Q: What chemical problem does this site on a Burkholderiaceae lytic transglycosylase domain-containing protein pose for an antibody Fv? Numbering runs sequentially along each chain.

Target: MTKISLIIIASTLLASFNAKADCFDDAANLHNICGKVQCRYLIRPNILRAIAKVESNFNQRAVGYNQNGTRDLGLMQINSIHLPVLRKFGITENHLYDGCTSIYIGAWIYRQNIDIYGDTWNAVGAYNSRTPYYRDIYARKVYVALMAMNSVQLASN

Starting Fv: VH: EVKLVESGGGLVKPGGSLKLSCAASGFTFSDYNMSWVRQTPEKRLEWVATIEGEGSGTYSLDSVKGRFTFFRDNARNTLYLQMSSLRSEDTAMYFCSRGGILGQLAYWGQGTLVTVSS VL: DVLMTQTPLSLPVGLGDQASISCRSSQSLLVFMNLNYLEWYLQKPGQSPKLLIYKGSNRASGVPDRFSGSGSGTDFTLKISRVEAEDLGVYYCFQPADYPYTFGGGTKLEIK

Computed backbone of the complex, before any changes:
Amino acid sequence: MTKISLIIIASTLLASFNAKADCFDDAANLHNICGKVQCRYLIRPNILRAIAKVESNFNQRAVGYNQNGTRDLGLMQINSIHLPVLRKFGITENHLYDGCTSIYIGAWIYRQNIDIYGDTWNAVGAYNSRTPYYRDIYARKVYVALMAMNSVQLASN
Amino acid sequence: EVKLVESGGGLVKPGGSLKLSCAASGFTFSDYNMSWVRQTPEKRLEWVATIEGEGSGTYSLDSVKGRFTFFRDNARNTLYLQMSSLRSEDTAMYFCSRGGILGQLAYWGQGTLVTVSS
Amino acid sequence: DVLMTQTPLSLPVGLGDQASISCRSSQSLLVFMNLNYLEWYLQKPGQSPKLLIYKGSNRASGVPDRFSGSGSGTDFTLKISRVEAEDLGVYYCFQPADYPYTFGGGTKLEIK
């Protein structure tokens, strides 16, 4: 990749600043509408950011391989078990490597969890596993990532 | 550039058969769902079938099941429609279409005309 | 099957006028990821249909901002704020929410 390509990509992103408001905020906002009203439990955009950090370190091209033969795809590590339902609505495997698409789908998965567990760390842990042992380990990883992001933001102020 | 070119249409008698092709270029063919849509002489649009990009699912109108067979050749970037037992109500312009990320029929070919007449 | 009812069937307008086309579905199209699975297409004379609006309200690439889609669930509207000669043709709504996928009957936009 040449420096010209990087400059063009960065310029395109800057030129679209208002239209490209952070996809984590946009995805949370989309999935916080329940019918005509706000959902009972709200997705916090920074939780989605912390999940992305834990899952892929924000790498849109990340691929994980699971022992049961499934794969985890893209920035939010969307499990391939979702592909049949996604394909029905026109979302294919290649689309999961688009960062914003991955974030919207990750938020959709998280909405299902937060509806079950409420706005709790159990909902966060269930993104990885509903088995309490693995769920609690994952939730702790996300908590650490969230606190690190907050520390960097405070230091920048 | 996404490009879709249909061919294989023509005049056929009731009960006859035709095979339509859609040649695709400008994209990774296997990554995308492909559809057949037809337009009647009265200008009504009718979705006919969708064939999933990785070949696992095929969905179609009930009225064409058993008469139309849908398949794709990902190595040749070509979508196919084998029609048999054709009826006069099958007379239409047949389009192939590729879905995009957000639209199911985002790109259309120019169509190929099938006329079923005695 | 999802029935798509489109009105009016014919819409004569003057150039520069606003146009409004209604599409109603027999079932909610708000079916996946909190999105409305409703699309609008324009077929100009002698051409293939072209996508105008997806997911109820989002303009496809290259579609002028005088086109807007609105509505949710079962009731949807396409508006053209200032009709131009190039906007003439037949408009179709389409639902890819449930198989079989279905179109509305079309609305012919024409000069009065």

A: Its helices and loops mix aromatic and aliphatic side chains with charges and exposed backbone. A binder has to cover the greasy surface while giving nearby polar groups partners in place of water. All structures and rankings here come from computation, and none reflects a measured affinity.

Q: The first candidate has heavy-chain Y to K at position 32 and light-chain L to I at position 35. The tyrosine grazes target H95, and the leucine rests on target L30. What happens?

A: It ranks far worse than the starting design, which remains the baseline. No reliable pose emerges, so contacts cannot show whether the new charge or the altered branching is responsible.

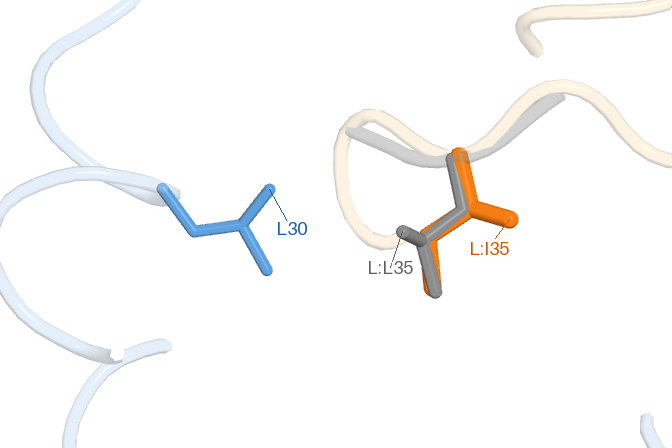
Light-chain L to I at position 35 beside target L30, with the old side chain gray, the new one orange and the target blue. Dashes in these pictures mark polar contacts in a single prediction; the text goes by what most predictions agree on, which may be fewer bonds.

Q: What about heavy-chain E to D at position 54 with light-chain M to L at position 33? The glutamate brushes target R87, while the methionine nestles among target H31, Y104, I105 and W108.

A: This pair ranks far worse and has no dependable placement. Branched leucine may fit that largely aromatic patch less easily than flexible methionine, though the shortened acid could also matter.

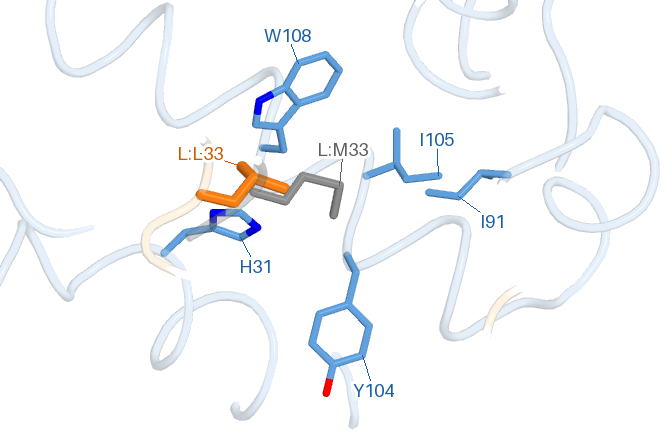
Light-chain M to L at position 33, with target H31, I91, Y104, I105 and W108.

Q: Heavy-chain I101 lightly touches target G90 and H95, and light-chain F32 lies against target V85, L86, F89 and W108. How do heavy-chain I to H at position 101 and light-chain F to I at position 32 fare?

A: They rank far worse, leaving the pose uncertain. Losing a broad ring from a hydrophobic patch is one plausible cost, and the more polar histidine another.

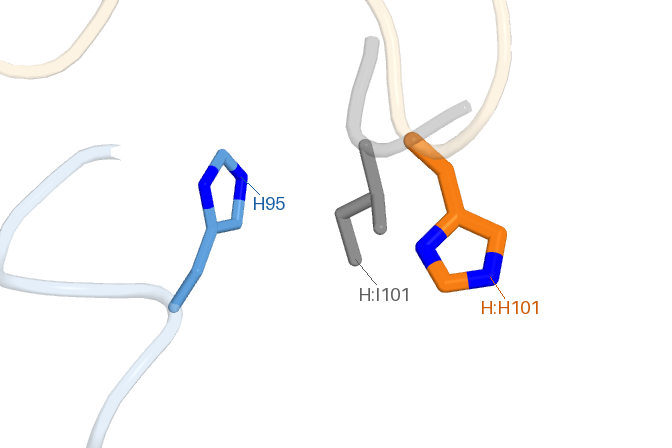
Heavy-chain I to H at position 101 near target H95.

Q: Next come heavy-chain A to K at position 106, where alanine has no lasting target contact, and light-chain Y to F at position 37, where tyrosine meets target F89. The result?

A: The candidate ranks far better, and both replacements enter the baseline. Light-chain F37 still meets target F89, while heavy-chain K106 finds no steady partner. The pose shifts: heavy-chain E54 now packs against target R87 and T92 and hydrogen-bonds to the target's E93 backbone, while light-chain V31 and F32 release target F89 and V85, respectively. Removing the hydroxyl may let the ring settle differently, but neither replacement can take sole credit.

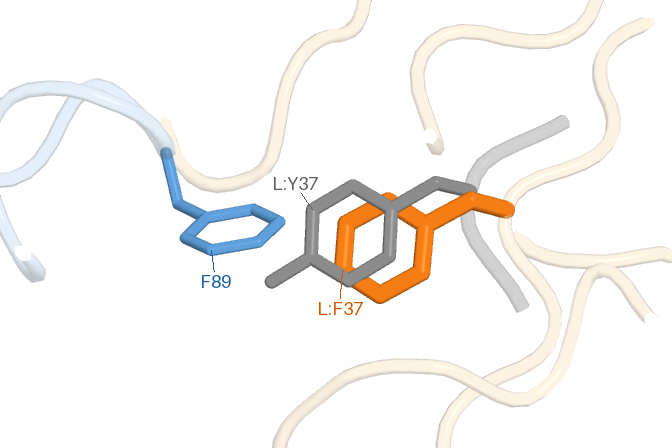
Light-chain Y to F at position 37 beside target F89.

Q: Suppose heavy-chain G to N at position 103 accompanies light-chain F to Y at position 37. The glycine skims target F89, and the phenylalanine presses against it.

A: That ranks far worse. Light-chain Y37 keeps the ring contact, but heavy-chain N103 holds nothing steadily. Heavy-chain E54 loses target T92 and E93, and heavy-chain L102 loses its backbone hydrogen bond with target F89. This partial reversal suggests that the hydroxyl affects seating, although the asparagine confounds the comparison.

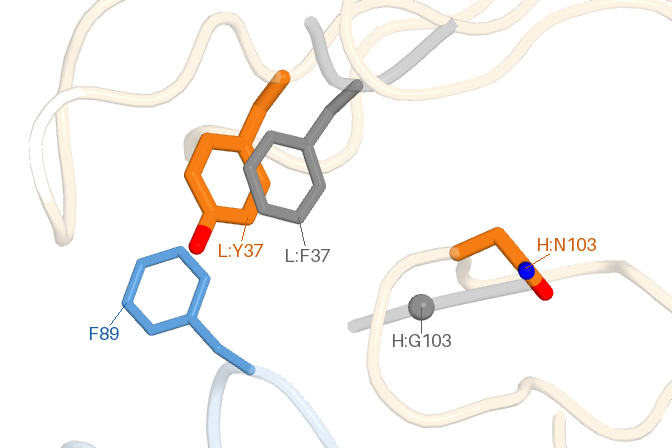
Light-chain F to Y at position 37 and heavy-chain G to N at position 103, with target F89.

Q: And heavy-chain Y to R at position 32 with I to M at position 101? The tyrosine just reaches target T92 and H95; the isoleucine packs against target I91 and H95.

A: Together they rank far worse, with no trustworthy pose. Two flexible side chains may supply less of the shape needed around target H95.

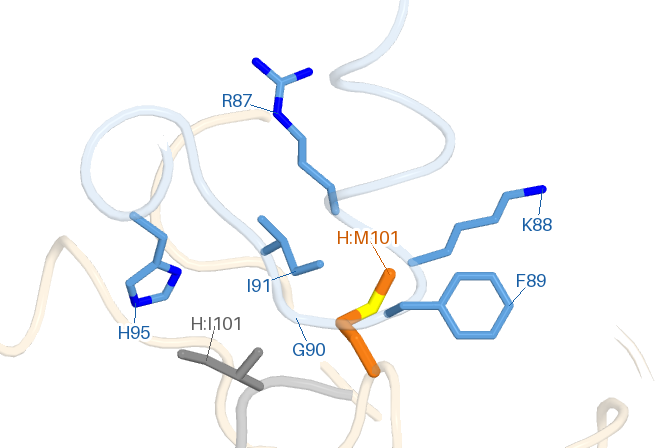
Heavy-chain I to M at position 101, with target R87 through I91 and H95.

Q: Heavy-chain N33 hydrogen-bonds to the target's R87 backbone, and light-chain M33 contacts target H31, Y104, I105 and W108. What of heavy-chain N to L at position 33 plus light-chain M to L at position 33?

A: The ranking is far worse, and the placement unresolved. Leucine's side chain cannot make the asparagine's hydrogen bond. The light-chain leucine also comes under suspicion again, though it is not tested alone.

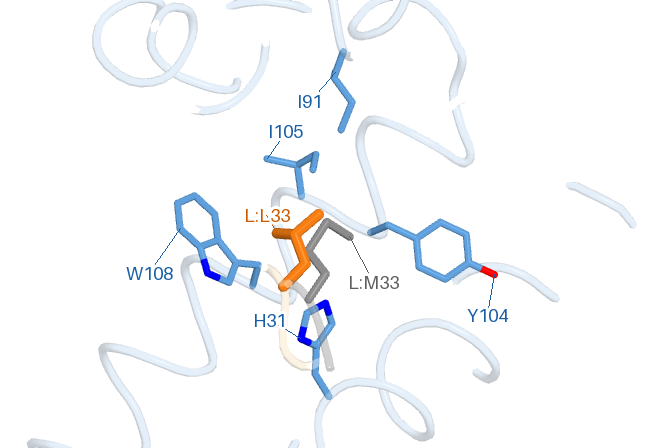
Light-chain M to L at position 33 among target H31, I91, Y104, I105 and W108.

Q: Neither old residue steadily touches the target in this pair: heavy-chain T to I at position 58 and light-chain V to G at position 31. How does it compare?

A: It ranks far worse. Neither new residue makes steady contact, yet the pose moves and heavy-chain E54 loses its packing on target R87. Glycine might loosen CDR-L1, but the contacts do not explain so large a drop.

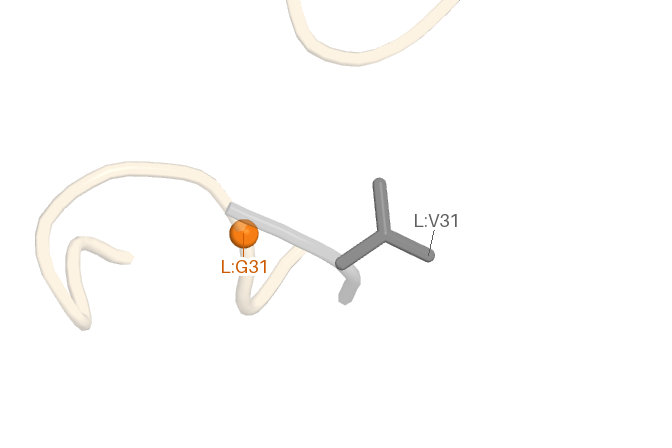
Light-chain V to G at position 31, with no target residue close enough to draw.

Q: Consider heavy-chain G to D at position 55 and light-chain N to W at position 34. The glycine grazes target R87; the asparagine hydrogen-bonds to the backbone of target L30 and I33.

A: This candidate ranks far worse and lacks a credible pose. A bulky indole probably cannot reproduce the small amide's bonds, and aspartate may strain a turn suited to glycine.

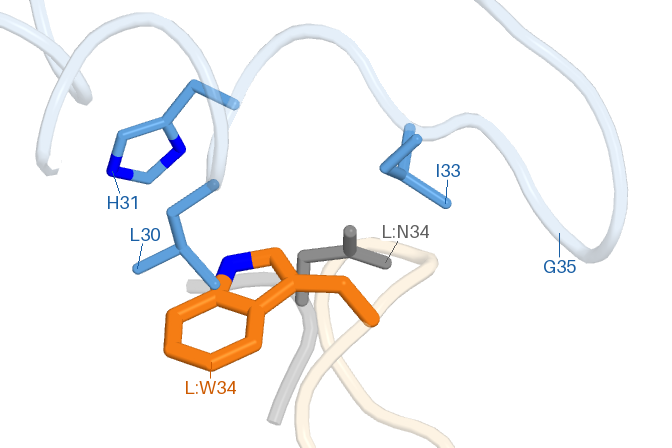
Light-chain N to W at position 34, with target L30, H31, I33 and G35.

Q: Within heavy-chain CDR-H3, what follows from G to N at position 103 and L to Y at position 105? The glycine brushes target F89, and the leucine has no stable contact.

A: The pair ranks better, so both join the baseline. Heavy-chain N103 hydrogen-bonds to the backbone of target K88 and G90, packs against target F89 and pairs backbones with it. Heavy-chain Y105 has no steady partner. Light-chain V31 regains target F89, while heavy-chain I101 loses target I91 and light-chain N34 loses its bond to target L30. The amide plausibly helps by satisfying exposed backbone. It makes no such bonds in the earlier candidate, however, so it may depend on light-chain F37 or heavy-chain Y105.

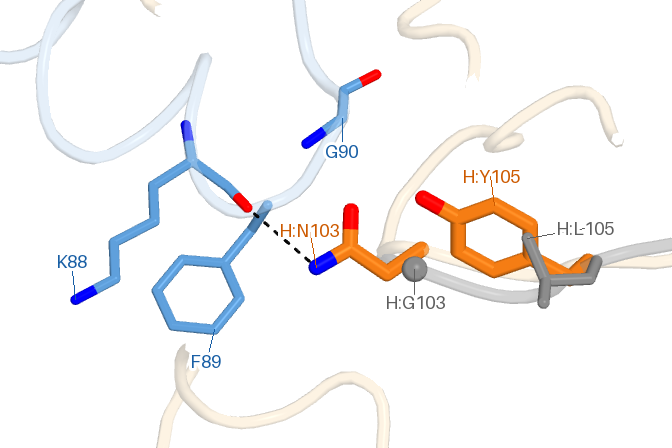
Heavy-chain G to N at position 103 and L to Y at position 105, with target K88, F89 and G90.

Q: Heavy-chain Y32 and I101 now both rest on target H95. What if they change, Y to Q at position 32 and I to F at position 101?

A: The result ranks far worse, without a reliable pose. Glutamine may cover the histidine poorly, or phenylalanine may crowd it.

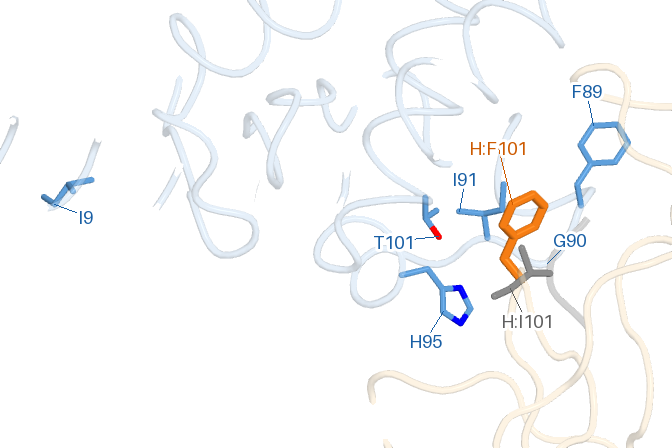
Heavy-chain I to F at position 101, with target I9, F89, G90, I91, H95 and T101.

Q: How about heavy-chain Y to Q at position 32 with light-chain Y to W at position 99? The first tyrosine contacts target H95; the second has no consistent partner.

A: It ranks far worse. Light-chain W99 reaches target K88, but the pose shifts and heavy-chain Q32 holds nothing steadily. Heavy-chain D31 and N33 lose their hydrogen bonds to target N94 and R87, respectively. Those losses seem to outweigh both the new packing and the separation of heavy-chain E54 from like-charged target E93.

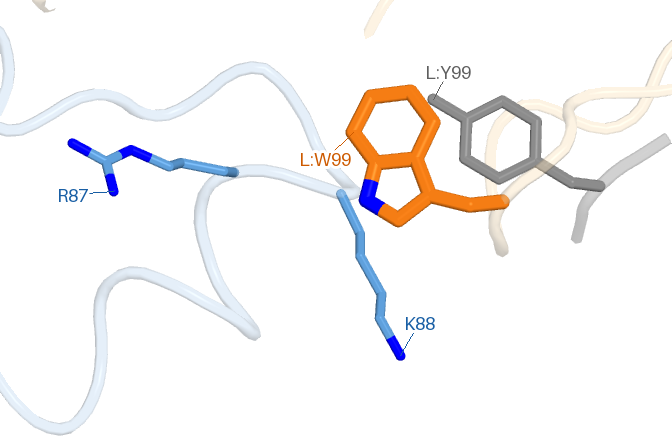
Light-chain Y to W at position 99 near target R87 and K88.

Q: Take heavy-chain D to I at position 31 and L to W at position 102. The aspartate touches and hydrogen-bonds to target N94; the leucine packs against target L13 and I91 and pairs backbones with target F89.

A: These rank far worse, and no pose is convincing. Isoleucine removes a polar partner, while tryptophan may overfill the leucine's space.

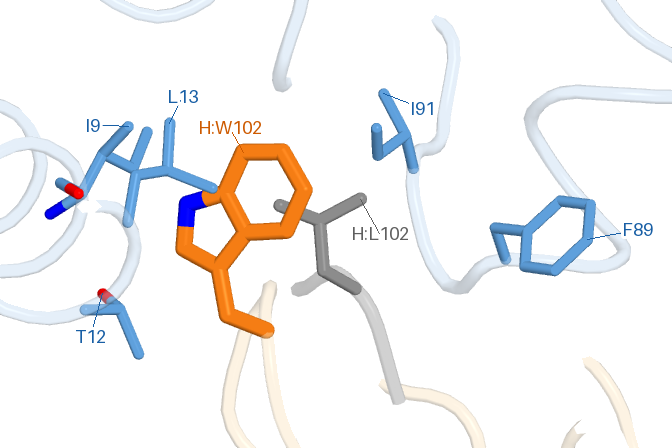
Heavy-chain L to W at position 102, with target I9, T12, L13, F89 and I91.

Q: What about heavy-chain N to L at position 103 with light-chain V to G at position 31? The asparagine bonds to the target backbone from K88 to G90, and both old residues touch target F89.

A: This ranks worse, so the baseline stands. In a shifted pose, heavy-chain L103 packs against target K88 and F89 without those hydrogen bonds, and light-chain G31 has no steady contact. Packing may be a poor substitute for the amide's bonds, though losing valine could contribute.

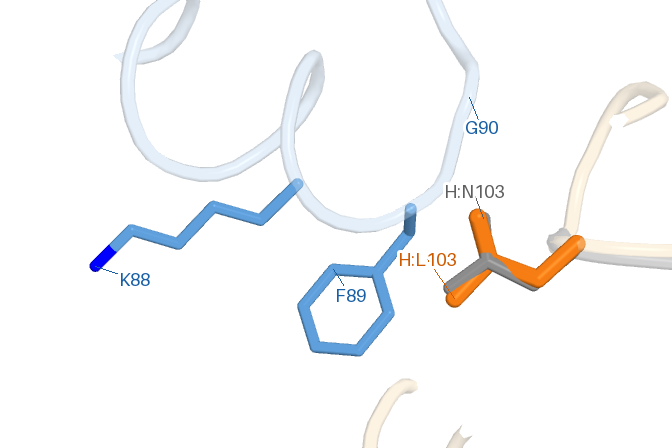
Heavy-chain N to L at position 103 beside target K88, F89 and G90.

Q: Which design ranks best overall?

A: The one carrying heavy-chain N103, Y105 and K106 with light-chain F37. It ranks far better than the start, and its predicted interface is confident.

Its sequence: VH: EVKLVESGGGLVKPGGSLKLSCAASGFTFSDYNMSWVRQTPEKRLEWVATIEGEGSGTYSLDSVKGRFTFFRDNARNTLYLQMSSLRSEDTAMYFCSRGGILNQYKYWGQGTLVTVSS VL: DVLMTQTPLSLPVGLGDQASISCRSSQSLLVFMNLNFLEWYLQKPGQSPKLLIYKGSNRASGVPDRFSGSGSGTDFTLKISRVEAEDLGVYYCFQPADYPYTFGGGTKLEIK

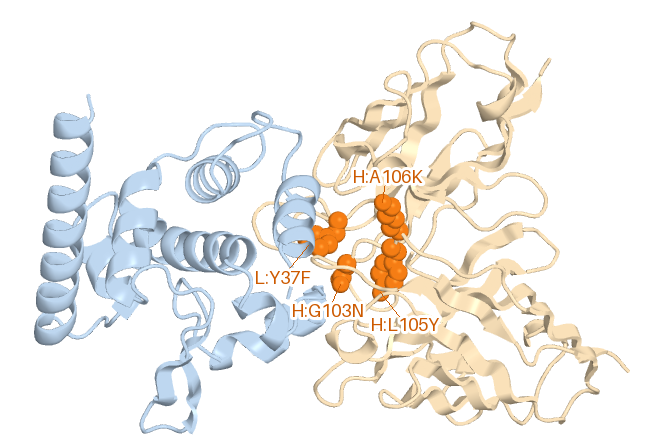
The whole final complex, with the target pale blue, the binder pale orange and side chains that differ from the start as orange spheres.

Q: What does this target want from a binder?

A: The predictions favor nonpolar cover for target F89 from light-chain V31, F32 and F37, with flexible light-chain M33 against target H31, Y104, I105 and W108. They also favor medium-sized heavy-chain L102 against target L13 and I91, and aromatic Y32 and branched I101 of the heavy chain against target H95.

Around that packing, small amides suit the exposed backbone: heavy-chain N103 at target K88 to G90, heavy-chain N33 at target R87, and light-chain N34 at target I33. Acids complete the modelled interface, with heavy-chain D31 hydrogen-bonding to target N94, and salt bridges joining heavy-chain E54 to target R87 and light-chain D98 to target K88.

The predictions lean against making those polar partners greasy, enlarging heavy-chain positions 101 and 102, or giving the light chain glycine at 31, leucine at 33 or tyrosine at 37. Because every replacement comes paired with another, each single-position preference remains an inference.